# Matching a binder to a mixed aromatic and charged surface on a bacterial helical protein

The surface considered here sets a mixed chemical problem. Aromatic and aliphatic side chains offer greasy patches that reward close packing, but acidic and basic residues lie among them, and each penalizes a binder that brings the wrong charge or leaves a charge unpaired. A good binder must therefore be oily in some places, polar in others, and correctly charged at the edges.

The target is a nucleotide modification associated domain-containing protein from Bacteria; the sequence shown may be one domain of it. The binder is a 92-residue minibinder built mainly of helices.

Target sequence: MAKMTALKILEEAAALKQQKSKDYQGSQFEEEDYFPFGDLSYMQMVHTKYLRMRSVLNQEHTNFESLEDSLIDMINYCAMWAAYIVNKEQSDE

Starting binder sequence: SNPELRELKKERYRTLYKIAKLKEKGASPEEIREALDKLFEILEKIFEALGGDEDAWEEYFMNPKDFEEVLKSDDPELRKFARENLKPFRNQ

Computed backbone of the complex, before any changes:
Amino acid sequence: MAKMTALKILEEAAALKQQKSKDYQGSQFEEEDYFPFGDLSYMQMVHTKYLRMRSVLNQEHTNFESLEDSLIDMINYCAMWAAYIVNKEQSDE
Amino acid sequence: SNPELRELKKERYRTLYKIAKLKEKGASPEEIREALDKLFEILEKIFEALGGDEDAWEEYFMNPKDFEEVLKSDDPELRKFARENLKPFRNQ
Repeated sequence: MAKMTALKILEEAAALKQQKSKDYQGSQFEEEDYFPFGDLSYMQMVHTKYLRMRSVLNQEHTNFESLEDSLIDMINYCAMWAAYIVNKEQSDE
Repeated sequence: SNPELRELKKERYRTLYKIAKLKEKGASPEEIREALDKLFEILEKIFEALGGDEDAWEEYFMNPKDFEEVLKSDDPELRKFARENLKPFRNQ
């Protein structure tokens, strides 16, 4: 079987992000409405994923599927946060 | 209705107010880091009070009704920030 790679993980994260973006379609709130404090909102979501991973690793029997899920979510929140920063810097010009 | 969570939520908003005020007045990086450390401490307590349940935590923080609480804050600058920057309320 082919070995999992970081690139394949990034591809999985991107597919999940695209799926979640479709889930916001049709709601009365846009994706950015869930990040009302800008940098701090994105940082809080990344921090939540760290807390979940810390909790999973502190259990006697680590659930590695839960750890993987949290890592993939964190990748996407970091990407969203980075995009927010780039867009904010362009607007400040 | 959990009284611990209600107090932690108030502390979170107070800390967010403080950070917004510190940034606006150009406070030192050290002052801002101290307020951020407080925010992280509060967030960890909320996570633990929700039993380490990630879905409950996300629902607690990803609830757009919290935007209404920002608008009702007793800090007029935070209310102004919310009206100007929170998309569902920008045109009100």

On the target, the loop residues F29, F35, P36 and F37 lie near the acids E30 and D33. The neighboring helices supply L40, M43, Q44 and H47, then L51 with the basic residues R52 and R54. All structures and outcomes described here are computed, with each predicted complex judged at its interface; nothing has been measured. The starting design, the first lead, has no reliably predicted placement on the target, so its own contacts cannot be described.

## 1. Mutations L39R and F81Y

Grafting L39R and F81Y onto the current lead is predicted to loosen its grip on the target. The starting design stays the lead. L39R, on binder helix 2, replaces an oily side chain with a long, positively charged one; F81Y, on helix 5, adds a hydroxyl to an aromatic ring. Neither the old nor the new side chains can be placed reliably against the target, so the contacts do not explain the loss, and the two mutations cannot be separated.

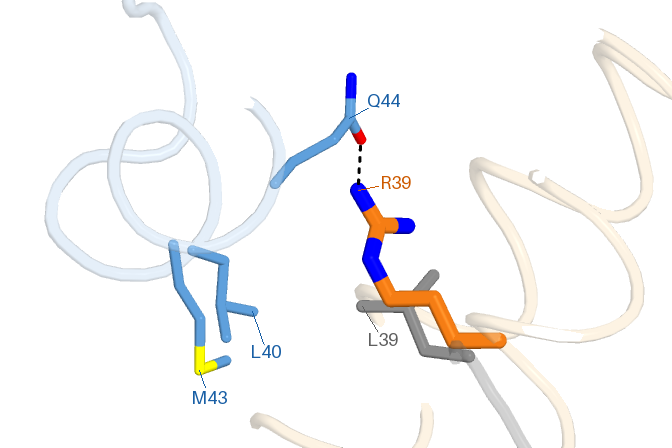
Close-up of L39R, with the old side chain in gray, the new one in orange and target residues L40, M43 and Q44 in blue. Here and below, any dashes link polar atoms that lie close in one sampled model; some don't hold up in repeat predictions, and the text doesn't count them.

## 2. Mutation L78I

For L78I, binding relative to the current lead is predicted to persist almost unchanged. The starting design is kept. Position 78 is on binder helix 5, and the mutation exchanges one aliphatic side chain for another of the same size but different branching. No dependable contact is available before or after. The similarity of the two residues may account for the small effect.

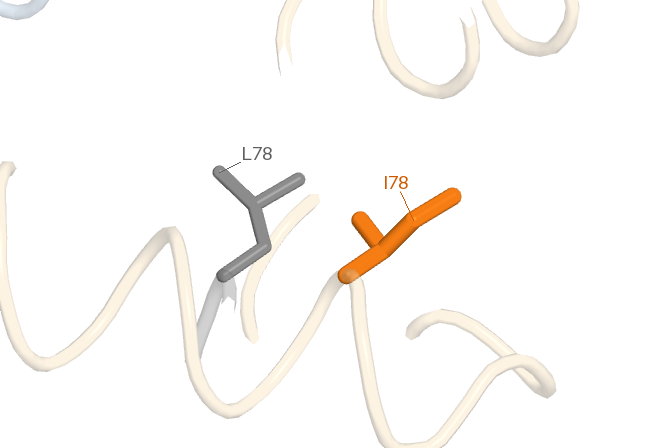
Close-up of L78I, with the old binder laid onto the new pose; no target residue is close enough to be drawn.

## 3. Mutation E58S

The E58S variant is predicted to associate with the target about as readily as the current lead, which remains the starting design. Position 58 is on binder helix 3. Serine is smaller than glutamate and carries no charge, so the mutation removes a negative charge from this helix. With neither complex placed reliably, the contacts cannot show why this makes so little difference.

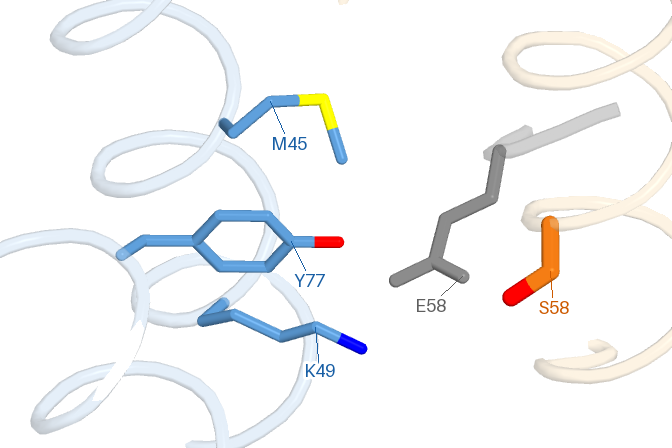
Close-up of E58S, with target residues M45, K49 and Y77.

## 4. Mutations E54D and F67W

Grafting E54D and F67W onto the current lead is predicted to improve its grip on the target. The double mutant is carried forward as the new lead. On binder helix 3, D54 keeps the negative charge of glutamate on a shorter side chain and now forms a salt bridge with target R52. On helix 4, W67 is a larger aromatic than phenylalanine but makes no steady contact with the target. The opposite charges of D54 and R52 probably suit each other, yet the old contacts are unknown and the mutations arrived together, so neither can be given the credit.

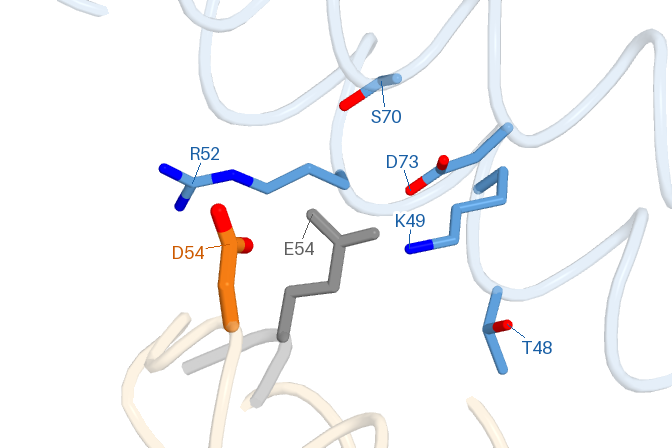
Close-up of E54D, with target residues T48, K49, R52, S70 and D73.

## 5. Mutation K65Q

For K65Q, binding relative to the current lead is predicted to remain much the same. The lead is retained. Position 65 is in a binder loop, where K65 rests against target F29; the shorter, uncharged Q65 only grazes that ring. Nearby, W67 begins to pack against Y34 while P64 gives up its contact with D33. The gain and the losses may roughly offset one another, which suggests that the lysine's contact with F29 is not essential.

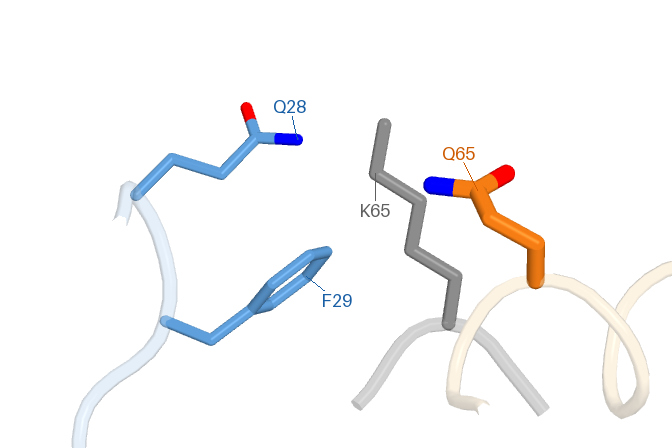
Close-up of K65Q, with target residues Q28 and F29.

## 6. Mutations L39I, F47S and E58Q

The variant carrying L39I, F47S and E58Q is predicted to associate about as readily as the current lead, which is kept. On helix 2, L39 packs against Q44 but I39 has no steady contact, while F47 covers L51, R52 and S55 and the small S47 reaches only L51. On helix 3, E58 forms a salt bridge with target K20 that the uncharged Q58 does not replace.

The binder also shifts on the surface. W67 gains a hydrogen bond to the backbone of D33, and K87 a salt bridge with E30, while E44 leaves L51, M62 leaves F35 and P64 leaves D33. These new polar contacts may compensate for the lost packing, but the three mutations cannot be judged individually.

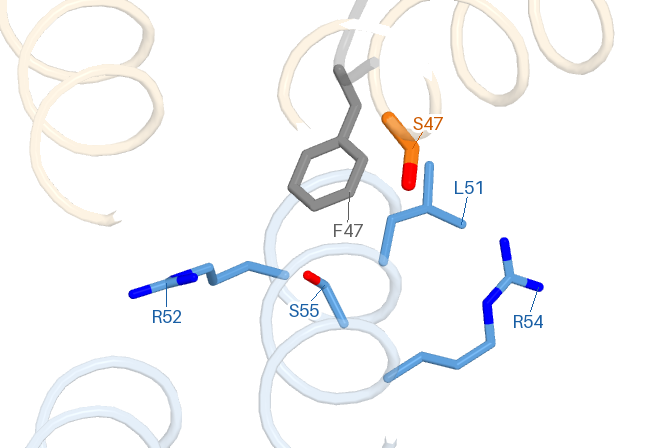
Close-up of F47S, with target residues L51, R52, R54 and S55.

## 7. Mutations R12G, D54Y and K65S

Grafting R12G, D54Y and K65S onto the current lead is predicted to loosen its grip on the target. The lead is unchanged. In it, R12 on helix 1 hydrogen-bonds to Q44, D54 on helix 3 forms its salt bridge with R52, and loop residue K65 packs against F29. The variant has no trustworthy pose, so its replacement contacts are unknown. Uncharged tyrosine cannot preserve the D54–R52 salt bridge, a plausible contributor to the loss, though the other two mutations may share in it.

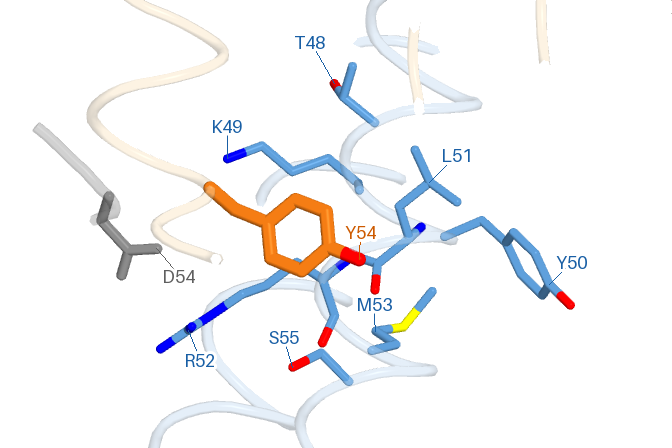
Close-up of D54Y, with the variant laid onto the earlier design's pose and target residues T48, K49, Y50, L51, R52, M53 and S55.

## 8. Mutations L43Y, E58R and L86E

For L43Y, E58R and L86E, binding relative to the current lead is predicted to deteriorate severely. The lead stays in place. There, L43 on helix 2 packs against Q44 and H47, E58 on helix 3 pairs with K20, and L86 in a loop covers P36 and F37. No reliable pose emerges for the variant. Arginine at 58 would set positive charge near the positive K20, which may contribute; the bulky Y43 and the charged E86 are equally untested on their own.

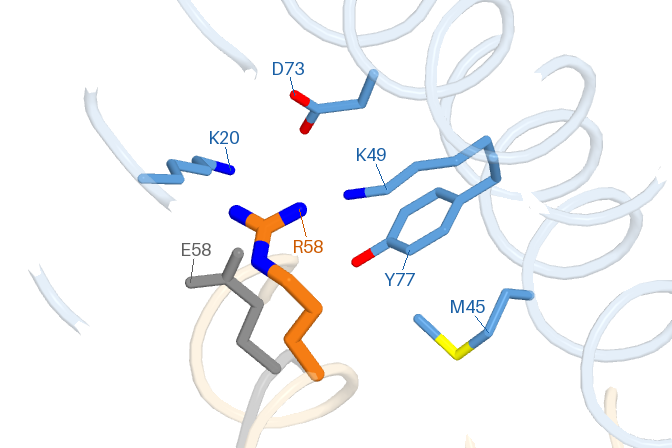
Close-up of E58R, with the variant laid onto the earlier design's pose and target residues K20, M45, K49, D73 and Y77.

## 9. Mutations L36F, P64H and K87S

The variant carrying L36F, P64H and K87S is predicted to associate less readily than the current lead, which is retained. In the lead, L36 on helix 2 lightly touches L40 and M43. In the loops, P64 packs against F29, D33 and Y34, and K87 both packs against and forms a salt bridge with E32. The variant's contacts cannot be placed reliably. Serine has no charge with which to keep the pairing to E32, one likely weakness, but the effects of the three mutations remain entangled.

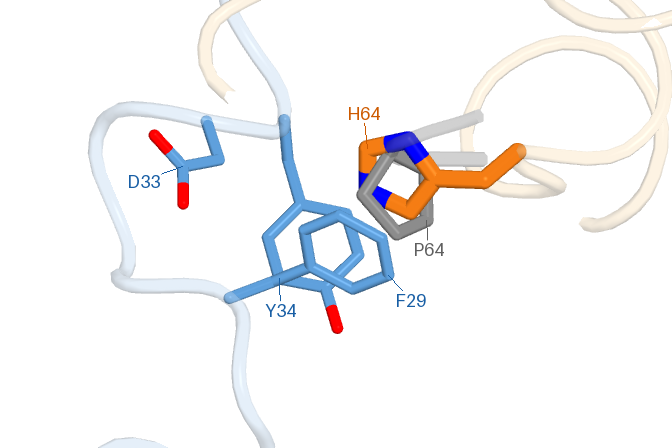
Close-up of P64H, with target residues F29, D33 and Y34.

## 10. Mutations L16Y and E44Q

Grafting L16Y and E44Q onto the current lead is predicted to loosen its grip on the target, so the lead is not replaced. L16, on helix 1, packs against F37 and L40. E44, on helix 2, packs against L51 and forms a salt bridge with R54. The variant has no dependable pose. Glutamine is close to glutamate in size but lacks its charge, so losing the attraction to R54 may matter; the larger, more polar Y16 could also be at fault.

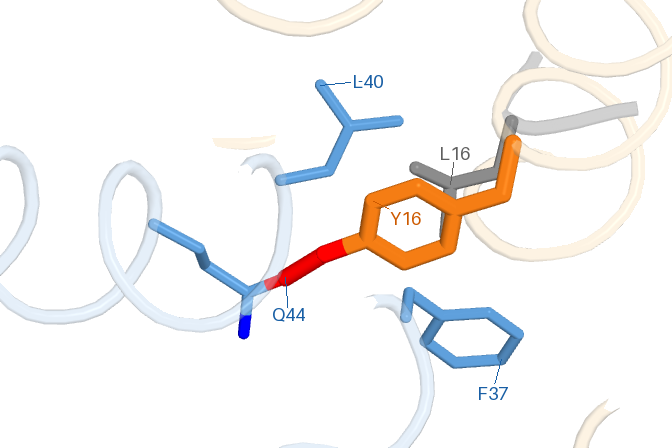
Close-up of L16Y, with target residues F37, L40 and Q44.

## 11. Mutation F40M

For F40M, binding relative to the current lead is predicted to hold steady. The lead remains as it was. On helix 2, both F40 and M40 pack against target M43 and H47. Methionine has no aromatic ring but is still large and largely nonpolar, which probably explains why the exchange is tolerated.

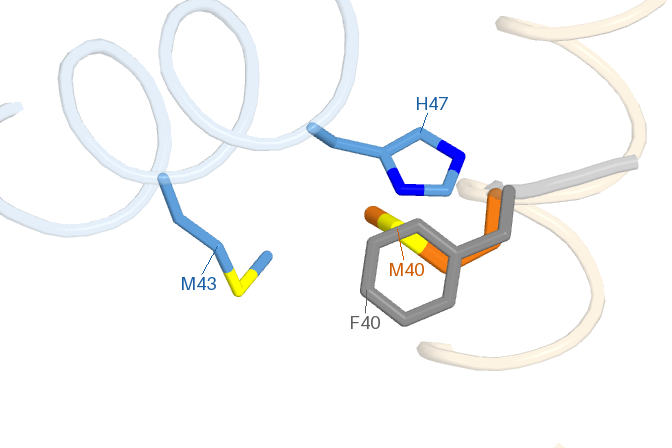
Close-up of F40M, with target residues M43 and H47.

## 12. Mutations L36M and L86T

The variant carrying L36M and L86T is predicted to associate about as readily as the current lead, which is kept. On helix 2, the light touch of L36 on L40 and M43 becomes fuller packing by M36. In the loop, L86 packs against P36 and F37, whereas the smaller, more polar T86 only brushes P36. The gain at one position may offset the loss at the other, though the pair does not prove it.

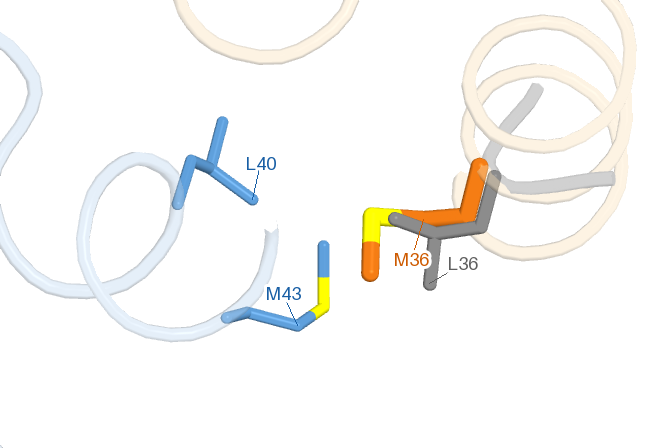
Close-up of L36M, with target residues L40 and M43.

## 13. Mutation P64F

Grafting P64F onto the current lead is predicted to leave its grip on the target essentially unchanged. The lead is not replaced. In this loop, F64 packs against the same three target residues as P64: F29, D33 and Y34. Its neighbor K65 loses its contact with F29. Both residues offer a nonpolar surface to the two aromatic rings, a likely reason why either is accepted.

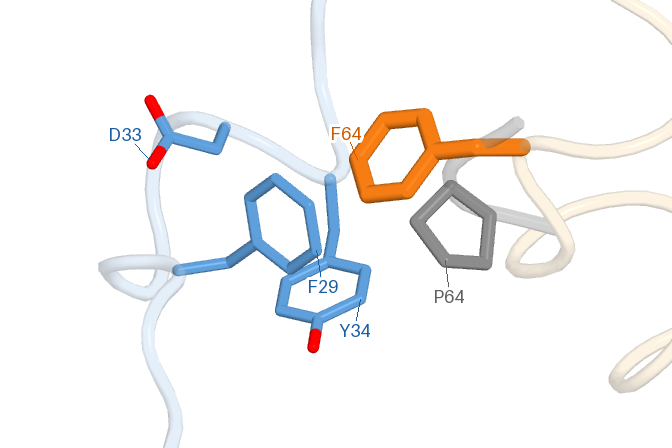
Close-up of P64F, with the old binder laid onto the new pose and target residues F29, D33 and Y34.

## 14. Mutations L16I, F40L and K87R

For L16I, F40L and K87R, binding relative to the current lead is predicted to improve. The triple mutant becomes the new lead. I16 keeps the helix 1 packing against F37 and L40. On helix 2, L40 retains F40's contact with H47 but not the one with M43, which L36 now packs against. In the loop, R87 keeps K87's packing and salt bridge with E32 and adds a salt bridge with D33.

P64 gives up D33, and K65 gives up F29. The extra charge pairing offers a plausible reason for the gain, but no single mutation can claim it.

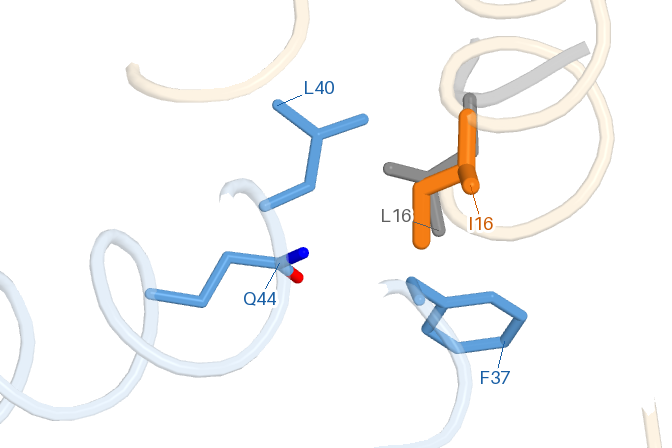
Close-up of L16I, with target residues F37, L40 and Q44.

## 15. Mutation L43N

The L43N variant is predicted to associate far more readily than the current lead, and it takes over that role. On helix 2, L43 packs against Q44 and H47; N43 keeps only Q44. Elsewhere, R12 now packs against F37, and the binder's L39 and L40 pack against the target's L40 and M43. In exchange, W67 loses P36 and F81 loses F37.

Because this mutation stands alone, the predicted gain belongs to it. A compact polar side chain may suit polar Q44 better than an oily one, although that contact alone hardly accounts for so large an effect.

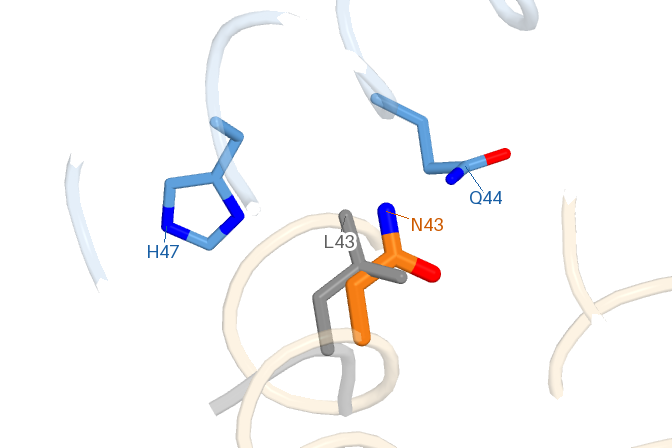
Close-up of L43N, with target residues Q44 and H47.

## 16. Mutations L36K and N63S

Grafting L36K and N63S onto the current lead is predicted to loosen its grip on the target. The lead is kept. On helix 2, K36 packs against L40, where L36 made only light contact with L40 and M43. In the loop, N63 lightly touches D33, Y34 and P36, while the smaller S63 reaches only Y34.

D54, W57 and E58 gain packing against R52, Q44 and M45 respectively. However, R12 loses F37, F61 loses Q44, and the backbone of G52 loses its hydrogen bond to R52. A charged lysine beside oily L40 and M43 may be poorly suited, but N63S could also contribute.

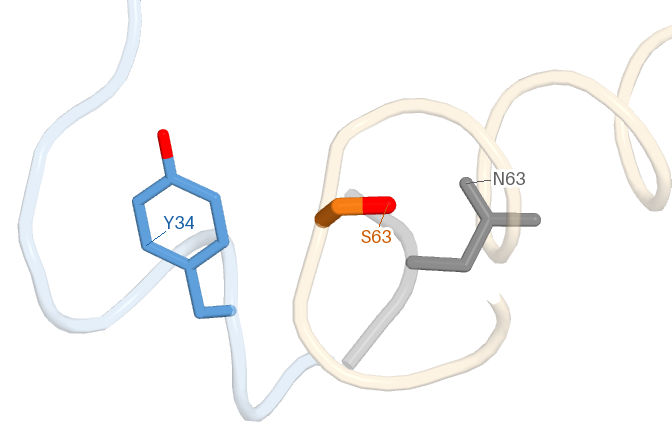
Close-up of N63S, with target residue Y34.

## The resulting design

The best design overall is the L43N variant from step 15. It combines E54D, F67W, L16I, F40L, K87R and L43N, and is predicted to bind far better than the starting design, with a confidently modelled interface.

Final binder sequence: SNPELRELKKERYRTIYKIAKLKEKGASPEEIREALDKLLEINEKIFEALGGDDDAWEEYFMNPKDWEEVLKSDDPELRKFARENLRPFRNQ

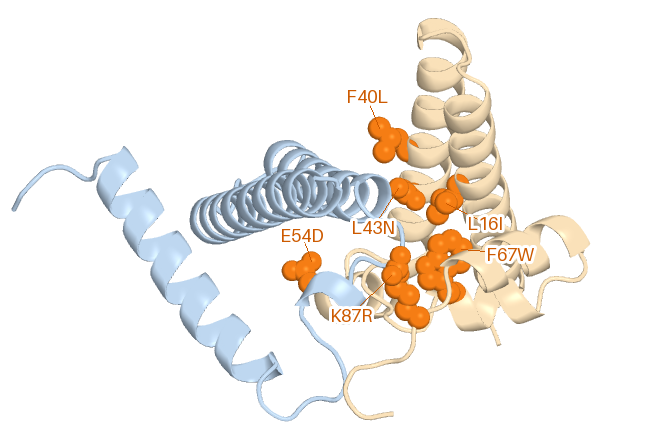
The whole final complex, with the target in pale blue, the binder in pale orange and the side chains that differ from the start as orange spheres.

## What this target wants from a binder

The predictions favor an oily core on binder helices 1 and 2. Positions 16 and 40 face F37, L40, M43 and H47, and suit nonpolar side chains: isoleucine and leucine are in the final design, and methionine is tolerated at 40. Tyrosine at 16 appears only in a weaker pair. Position 36 accepts methionine, while phenylalanine and lysine there appear only in weaker combinations.

Position 43 is the clearest lesson: beside Q44, the predictions favor a small polar asparagine over leucine. Bulky tyrosine is a doubtful choice, having been tried only in a failing trio.

Acids suit the basic edge, with D54 paired to R52 and E44 to R54; losing either charge coincides with weaker predicted binding, though always alongside other mutations. Position 58 seems not to need its charge, since serine and glutamine are tolerated. In the final design E58 lies near the like-charged D73, but arginine there belongs to the worst combination.

Around the aromatic loop, proline or phenylalanine at 64 suits F29 and Y34, and W67 packs against F37 and hydrogen-bonds to the backbone of P36. Position 86 tolerates threonine, while glutamate is best avoided, with the same doubt as other grouped mutations. A positive charge at 87 is favored near E32 and D33, although R87 is not among the main contacts of the final interface.